Side-chain changes in a minibinder against a HicB family protein

The starting design is a 94-residue minibinder that lays its first strand alongside a strand of its target, a bacterial HicB family protein annotated as a predicted nuclease of the RNase H fold. Everything said here about structures and binding comes from computed predictions rather than measurements.

Target sequence: MNSYLHYKDYIGSVVFSEDDEVFHGKVIGIKDLLSFEGDSVSALIEDFHDAIDEYLEYCNENGKKPEKPFKGSFNVRIQPDLHRAAALAASASGKTLNAFVEDAIRLNIINTEQQ

Starting binder sequence: MPPYRIIVEEKSETYPPDSVQEIIDAFRAEMEVVEIDGELYASGVRTVTREVPGFGERRFTLTPAVREPDGTLVQEIIDAETGEVIARVIIRPR

Predicted starting complex, target first:
């Protein structure tokens, strides 16, 4: 079952472990790792809210700006040869590197959804 | 429910986020955290070797926990070859 939880603009994904009879979840769309769990739907949702509230409190206490998911801007680190090839291919196609990468991501998503 | 929450801050400027996530997961799977008389303790130094796409085989080390005044434990995952901090592991009492 692929259900998502939402709280304060954060999104949590959930996986059920039948053997452990537990829901495991993590916040998606950010690089920091936040996880939560529960042995019931109510416990899971409560732990999801608590995890995010505790993260926000931690960030505030430490002068850290909390990450926000899915802003359309993110950092990737790729091999230098690939970076160069992408930049050259984008230029040859009359595109910015951002546009080239966005098109590549869109195509890959389409191909994944056809499988 | 454990008496603590773990937050992991990704810090790497070298490795792709997916690779950092796999490294963090490897450490989390073997992490030992206990509470004794209301205080948290975490296991000490541990080294993990991982094949990292695009970088080959790399070693990462989890540092000893440092206790903050509020009882929070802080550990770091470090690239054993370069000394880069890959992630900070924050273990907060609930």
């Amino acid at each position: 079952m692929n259900s998502y939880l939402h709280y304060k603009d954060y999104i949590g994904s959930v996986v059920f472990s039948e053997d452990d009879e537990v829901f495991h979840g993590k916040v998606i769309g950010i690089k920091d790792l936040l996880s939560f769990e529960g042995d019931s739907v109510s416990a899971l949702i409560e732990d999801f809210h608590d995890a995010i509230d505790e993260y926000l409190e931690y960030c505030n206490e430490n002068g850290k700006k909390p990450e926000k998911p899915f802003k359309g801007s993110f950092n990737v680190r790729i091999q230098p040869d690939l970076h160069r090839a992408a930049a050259l291919a984008a230029s040859a196609s009359g595109k910015t590197l951002n546009a080239f990468v966005e098109d590549a991501i869109r195509l890959n998503i389409i191909n994944t959804e056809q499988q | 429910m454990p008496p603590y929450r773990i937050i992991v801050e990704e810090k790497s400027e070298t490795y792709p986020p997916d690779s950092v996530q796999e490294i963090i997961d490897a450490f989390r799977a073997e992490m030992e955290v206990v509470e004794i008389d209301g205080e948290l303790y975490a296991s000490g130094v541990r080294t993990v070797t991982r094949e990292v796409p695009g970088f080959g085989e790399r070693r990462f080390t989890l540092t000893p926990a440092v206790r903050e005044p509020d009882g929070t434990l802080v550990q770091e995952i470090i690239d054993a070859e370069t000394g880069e901090v890959i992630a900070r592991v924050i273990i907060r009492p609930r």

Binder V8 pairs its backbone with target L33, while binder I7 rests against target L34, Y55 and Y58. Binder R5 forms salt bridges with target D47 and E54. From the binder's eighth strand, R88, I90 and R92 gather around Y58 on a target helix. Each candidate below is made from the running best, which is initially this design.

Q: Might the V8F change make this design a weaker binder of the target?

A: Not weaker, just about equivalent in the prediction, so V8 stays. Valine and phenylalanine both lie against target L33 and make the same backbone hydrogen bond, which needs no particular side chain. Binder I7 loses its contact with target Y58, at no evident net cost.

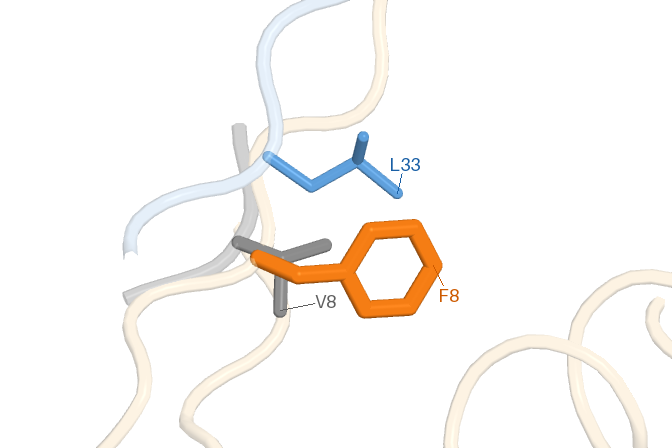
V8F beside target L33, with the old side chain in gray, the new one in orange and the target in blue. These views use one predicted model apiece and draw its polar contacts as dashes; the text follows the consensus of the predictions, so the two can differ.

Q: Is the E13D variant worse at binding the target than the running best?

A: No, it is predicted to be equivalent, and the change is not kept. E13, in a binder loop, has a backbone hydrogen bond with target R77. The shorter aspartate makes no lasting contact, which suggests that this bond contributes little.

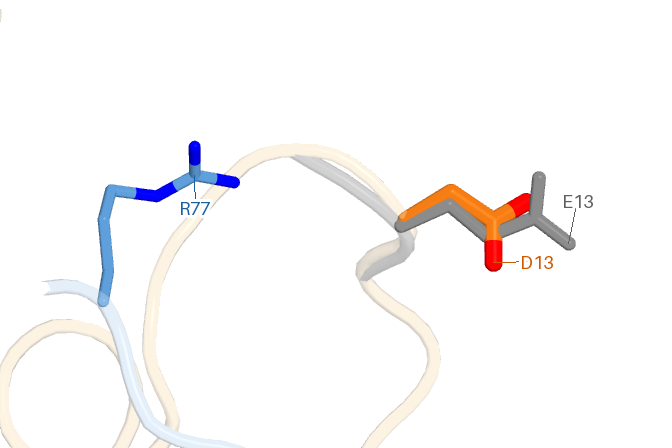
E13D, shown with target R77.

Q: Does the I90F variant retain less affinity for the target than the running best?

A: Yes, it is expected to retain less, so I90 stays. Isoleucine in the eighth strand sits against target Y58, whereas the phenylalanine variant cannot be placed reliably on the target. A bulky ring may fit this spot less well than a compact branched chain.

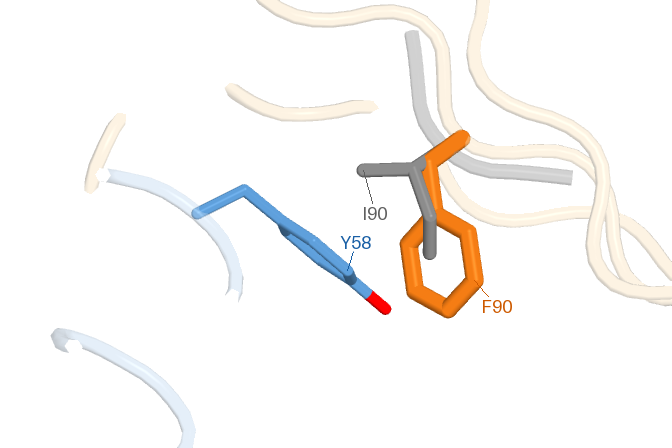
I90F, shown with target Y58.

Q: Could E13N give the binder a tighter hold on the target?

A: No, the modelled hold stays similar, and E13 remains. Neutral asparagine gives up the backbone hydrogen bond with target R77, and binder P16 also parts from that arginine. Neither these contacts nor the negative charge seems essential.

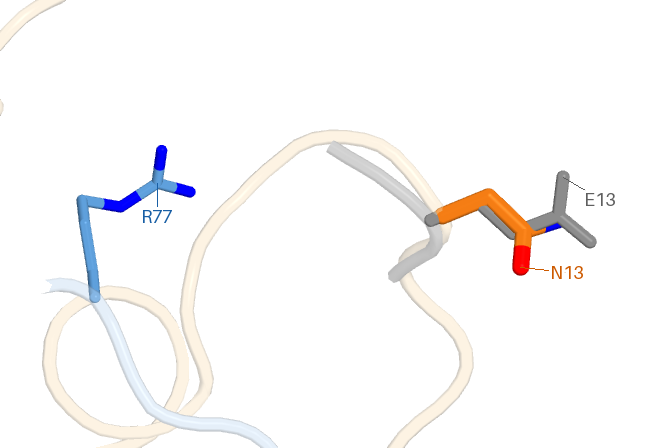
E13N, with target R77 in view.

Q: Would the G54H change make the design a weaker binder?

A: Not weaker, just comparable by prediction, so it is set aside. Binder G54 lies in a loop and only grazes target Q79. Histidine adds a polar ring but finds no steady partner.

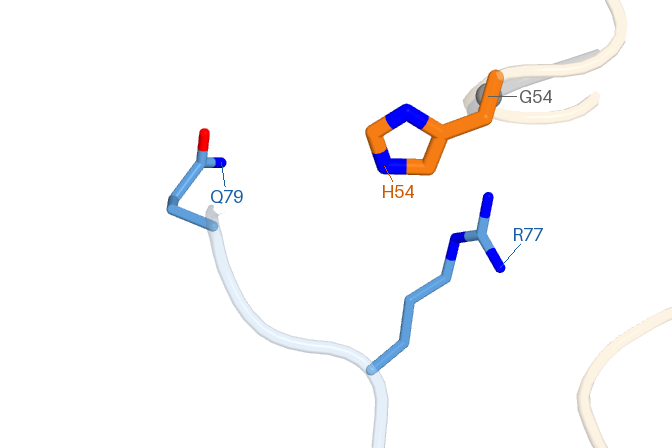
Binder G54H, shown with target R77 and Q79.

Q: Is the G54E variant worse at binding than the running best?

A: No, its computed binding is about the same, and glycine stays. Glutamate could in principle pair with target R77, but it settles on no target residue, and the faint contact with Q79 goes. This loop position appears peripheral.

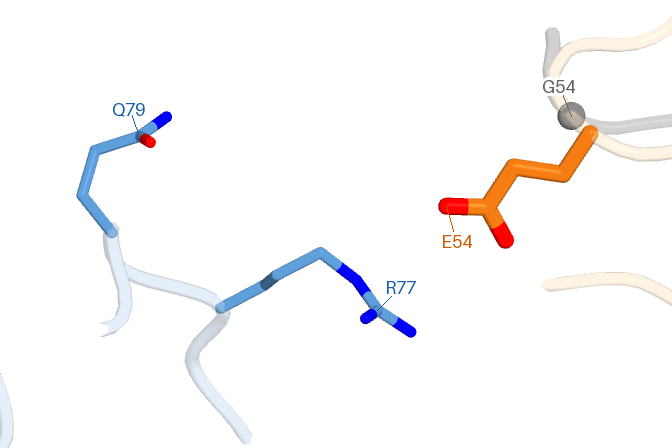
Binder G54E, shown with target R77 and Q79.

Q: Does the T14Q variant retain less affinity than the running best?

A: No, it is predicted to retain about the same, and T14 is kept. Threonine and the longer glutamine both merely brush target R77 from a binder loop. Binder P16 again loses its contact with R77 without a noticeable penalty.

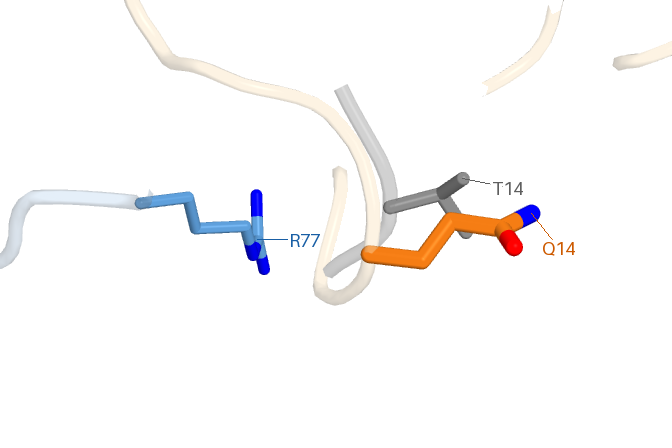
T14Q, shown with target R77.

Q: Could E13K tighten the binder's hold?

A: No, the expected hold is similar, so the running best stands. Lysine reverses the charge, and both it and binder P16 end up out of contact with target R77. Acidic, neutral and basic replacements fare alike here, implying that position 13 carries little of the interface.

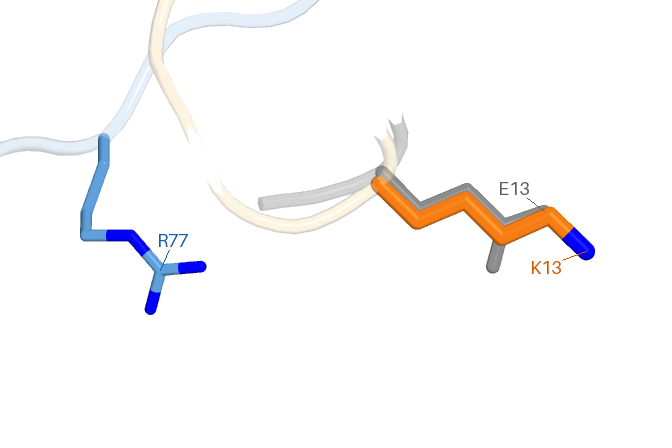
E13K, with target R77 in view.

Q: Might the E10A change make this design a weaker binder?

A: Not weaker; far stronger, in fact, according to the prediction, and this candidate becomes the running best. In the first strand, alanine does what glutamate did, leaning on target K31 and keeping a backbone hydrogen bond with target D32. Binder P16 loses its contact with target R77, and nothing is added, so the contacts do not explain the gain. One possibility is that removing a negative charge near D32 eases repulsion. Another is that alanine is cheaper to take out of water than glutamate.

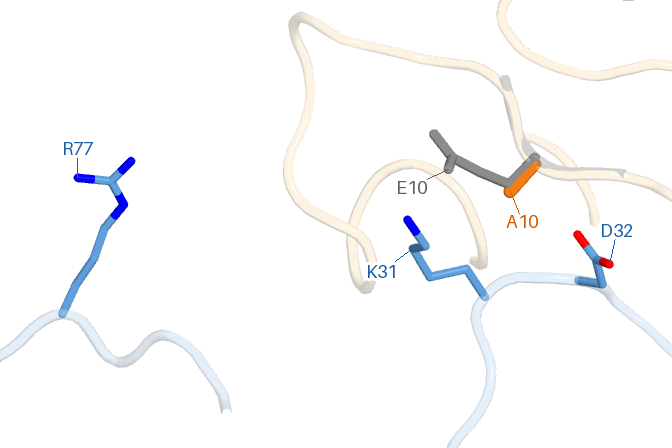
E10A, shown with target K31, D32 and R77.

Q: Is the I7V variant worse at binding the target than the running best?

A: Yes, it is predicted to be far worse, and I7 stays. This first-strand isoleucine touches L34 on the target's strand and Y55 and Y58 on its helix. Valine is just one carbon smaller, yet no dependable bound arrangement emerges. The full reach of isoleucine is probably needed to fill this hydrophobic patch.

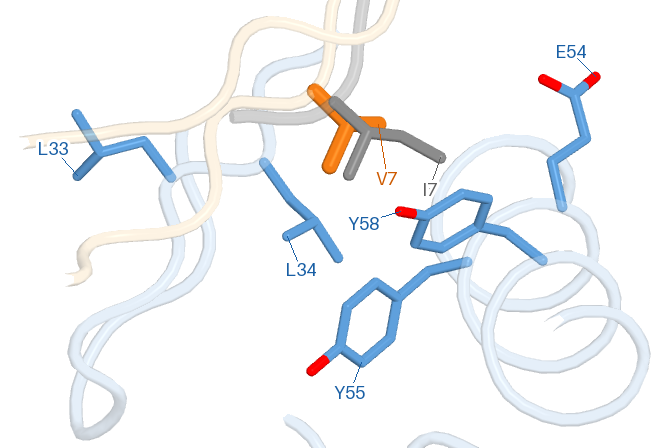
I7V, shown with target L33, L34, E54, Y55 and Y58.

Q: Does the variant with both M1P and D25E retain less affinity than the running best?

A: No, it is computed to have more, and both changes are carried forward with E10A. At the binder's N-terminus, methionine lay against target D47, while proline has no stable contact. In the binder's first helix, glutamate keeps the salt bridge that aspartate made with target K26. Its extra length may make that pairing easier, or replacing the flexible methionine may help. Neither change is tried alone, so the credit cannot be assigned.

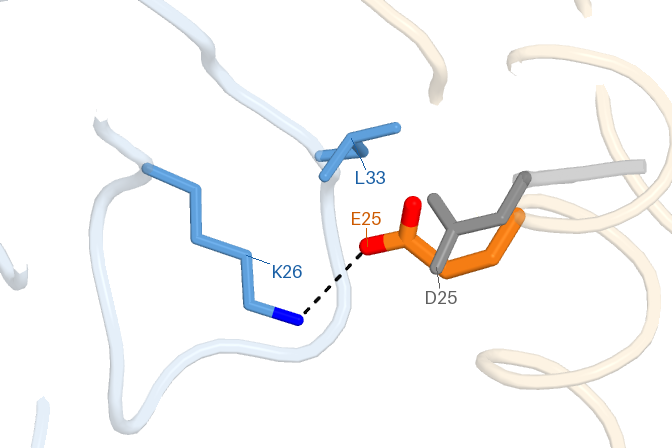
D25E, shown with target K26 and L33.

Q: Could R92S give the binder a tighter hold on the target?

A: No, the predicted hold stays similar, and R92 remains. From the eighth strand, arginine lies on target Y58 and forms a salt bridge with target E61, and the short serine does neither. Meanwhile binder E9 stops packing against Y58 and gains a salt bridge with target K64. That new pair may compensate, or the arginine's contacts may be worth little.

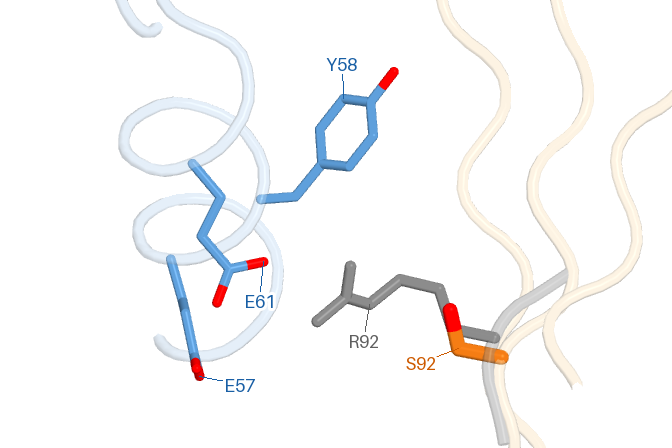
R92S, shown with target E57, Y58 and E61.

Q: Would the I24A change leave the design a weaker binder?

A: Not weaker; it is modelled as stronger, and I24A joins the running best. Isoleucine in the first helix pressed against target L33, which alanine scarcely reaches. However, binder Q21 gains hydrogen bonds to target K26 and to the backbone of target K31 and D32. The smaller side chain plausibly lets the helix settle so that Q21 can make them. The gain comes despite binder R28 losing its contact with L33 and binder R94 its salt bridge with target D47.

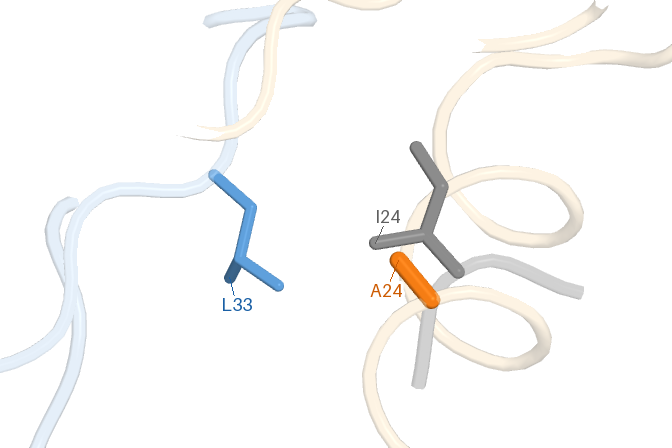
I24A, shown with target L33.

Q: Is the Q21Y variant worse at binding than the running best?

A: Yes, its predicted binding is worse, so Q21 stays. This helix glutamine hydrogen bonds to target K26 and to the backbone of target I30, K31 and D32, while touching L33. Tyrosine rests on K26 and L33 but makes none of those bonds, and binder E25 loses its salt bridge with K26. The target's loop seems to suit an amide, which both donates and accepts hydrogen bonds, better than a large ring.

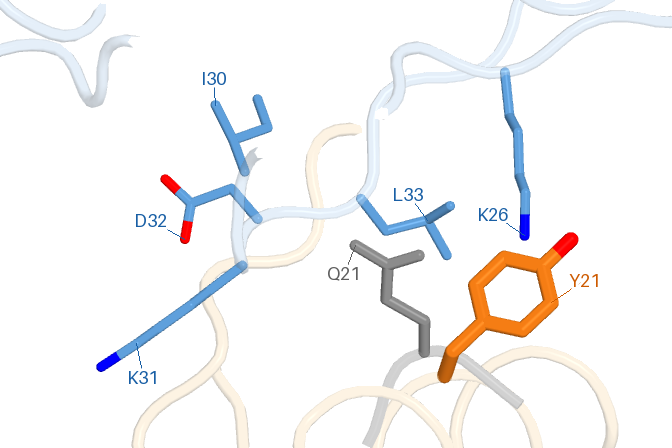
Q21Y, shown with target K26, I30, K31, D32 and L33.

Q: Does the R88M variant retain less affinity than the running best?

A: No, its expected affinity is about the same, and R88 is kept. Arginine in the eighth strand hydrogen bonds to target Y58, whereas nonpolar methionine makes no persistent contact. That bond appears dispensable, perhaps because other binder residues still surround the tyrosine.

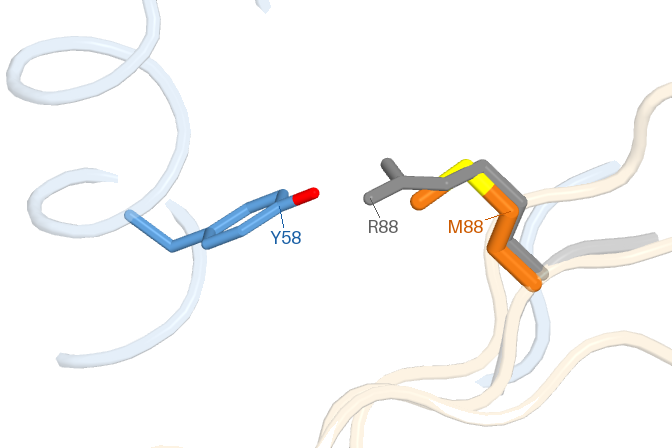
R88M, shown with target Y58.

Q: Could V8Y and I90Y together give the binder a tighter hold?

A: No, the predicted hold is looser, and neither is kept. Binder Y8 preserves the backbone pairing and packing with target L33, and binder Y90 still meets target Y58. Around them, binder I7 loses target L34, binder E9 trades packing on Y58 for contact with target D32 and a salt bridge with target K64, and binder R94 comes against target E54. The rings may disturb the fit of the first strand. The earlier phenylalanine candidates cast more suspicion on position 90, but neither tyrosine is tested alone.

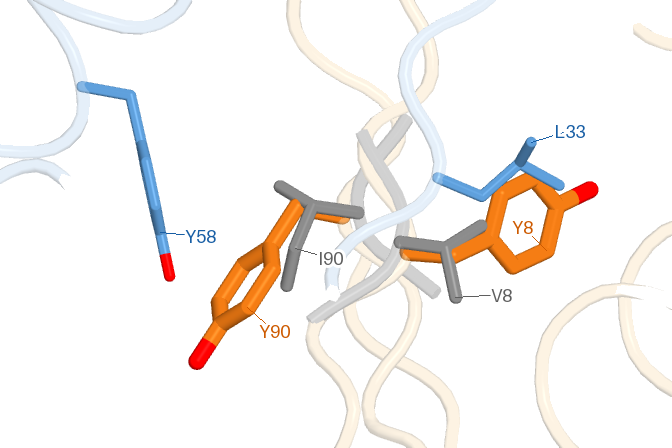
V8Y and I90Y, shown with target L33 and Y58.

The best design overall carries M1P, E10A, I24A and D25E. It is predicted to bind far better than the start, and its interface is modelled with confidence.

Final binder sequence: PPPYRIIVEAKSETYPPDSVQEIAEAFRAEMEVVEIDGELYASGVRTVTREVPGFGERRFTLTPAVREPDGTLVQEIIDAETGEVIARVIIRPR

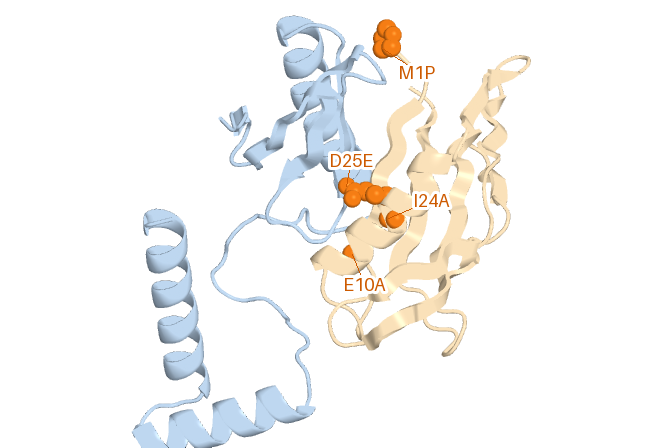
The whole final complex, with the target in pale blue, the binder in pale orange and the side chains that differ from the start as orange spheres.

Against this target, the predictions favor a binder strand that pairs with target L33 through the backbone of position 8, where valine suffices. They favor isoleucine at binder position 7 against target L34, Y55 and Y58, isoleucine at 90 against Y58, and alanine over glutamate at 10, beside target K31 and D32. Binder R5 and E9 also line this interface, though their importance is untested.

On the binder's helix, the predictions favor glutamine at 21 to bond with the target's loop backbone, along with a small residue at 24. Glutamate at 25 pairs with target K26, though its benefit is seen only together with proline at 1. Binder positions 13, 14, 54, 88 and 92 each tolerate the replacements tried. The changes to avoid, by these predictions, are shortening I7 and putting an aromatic ring at 21 or 90.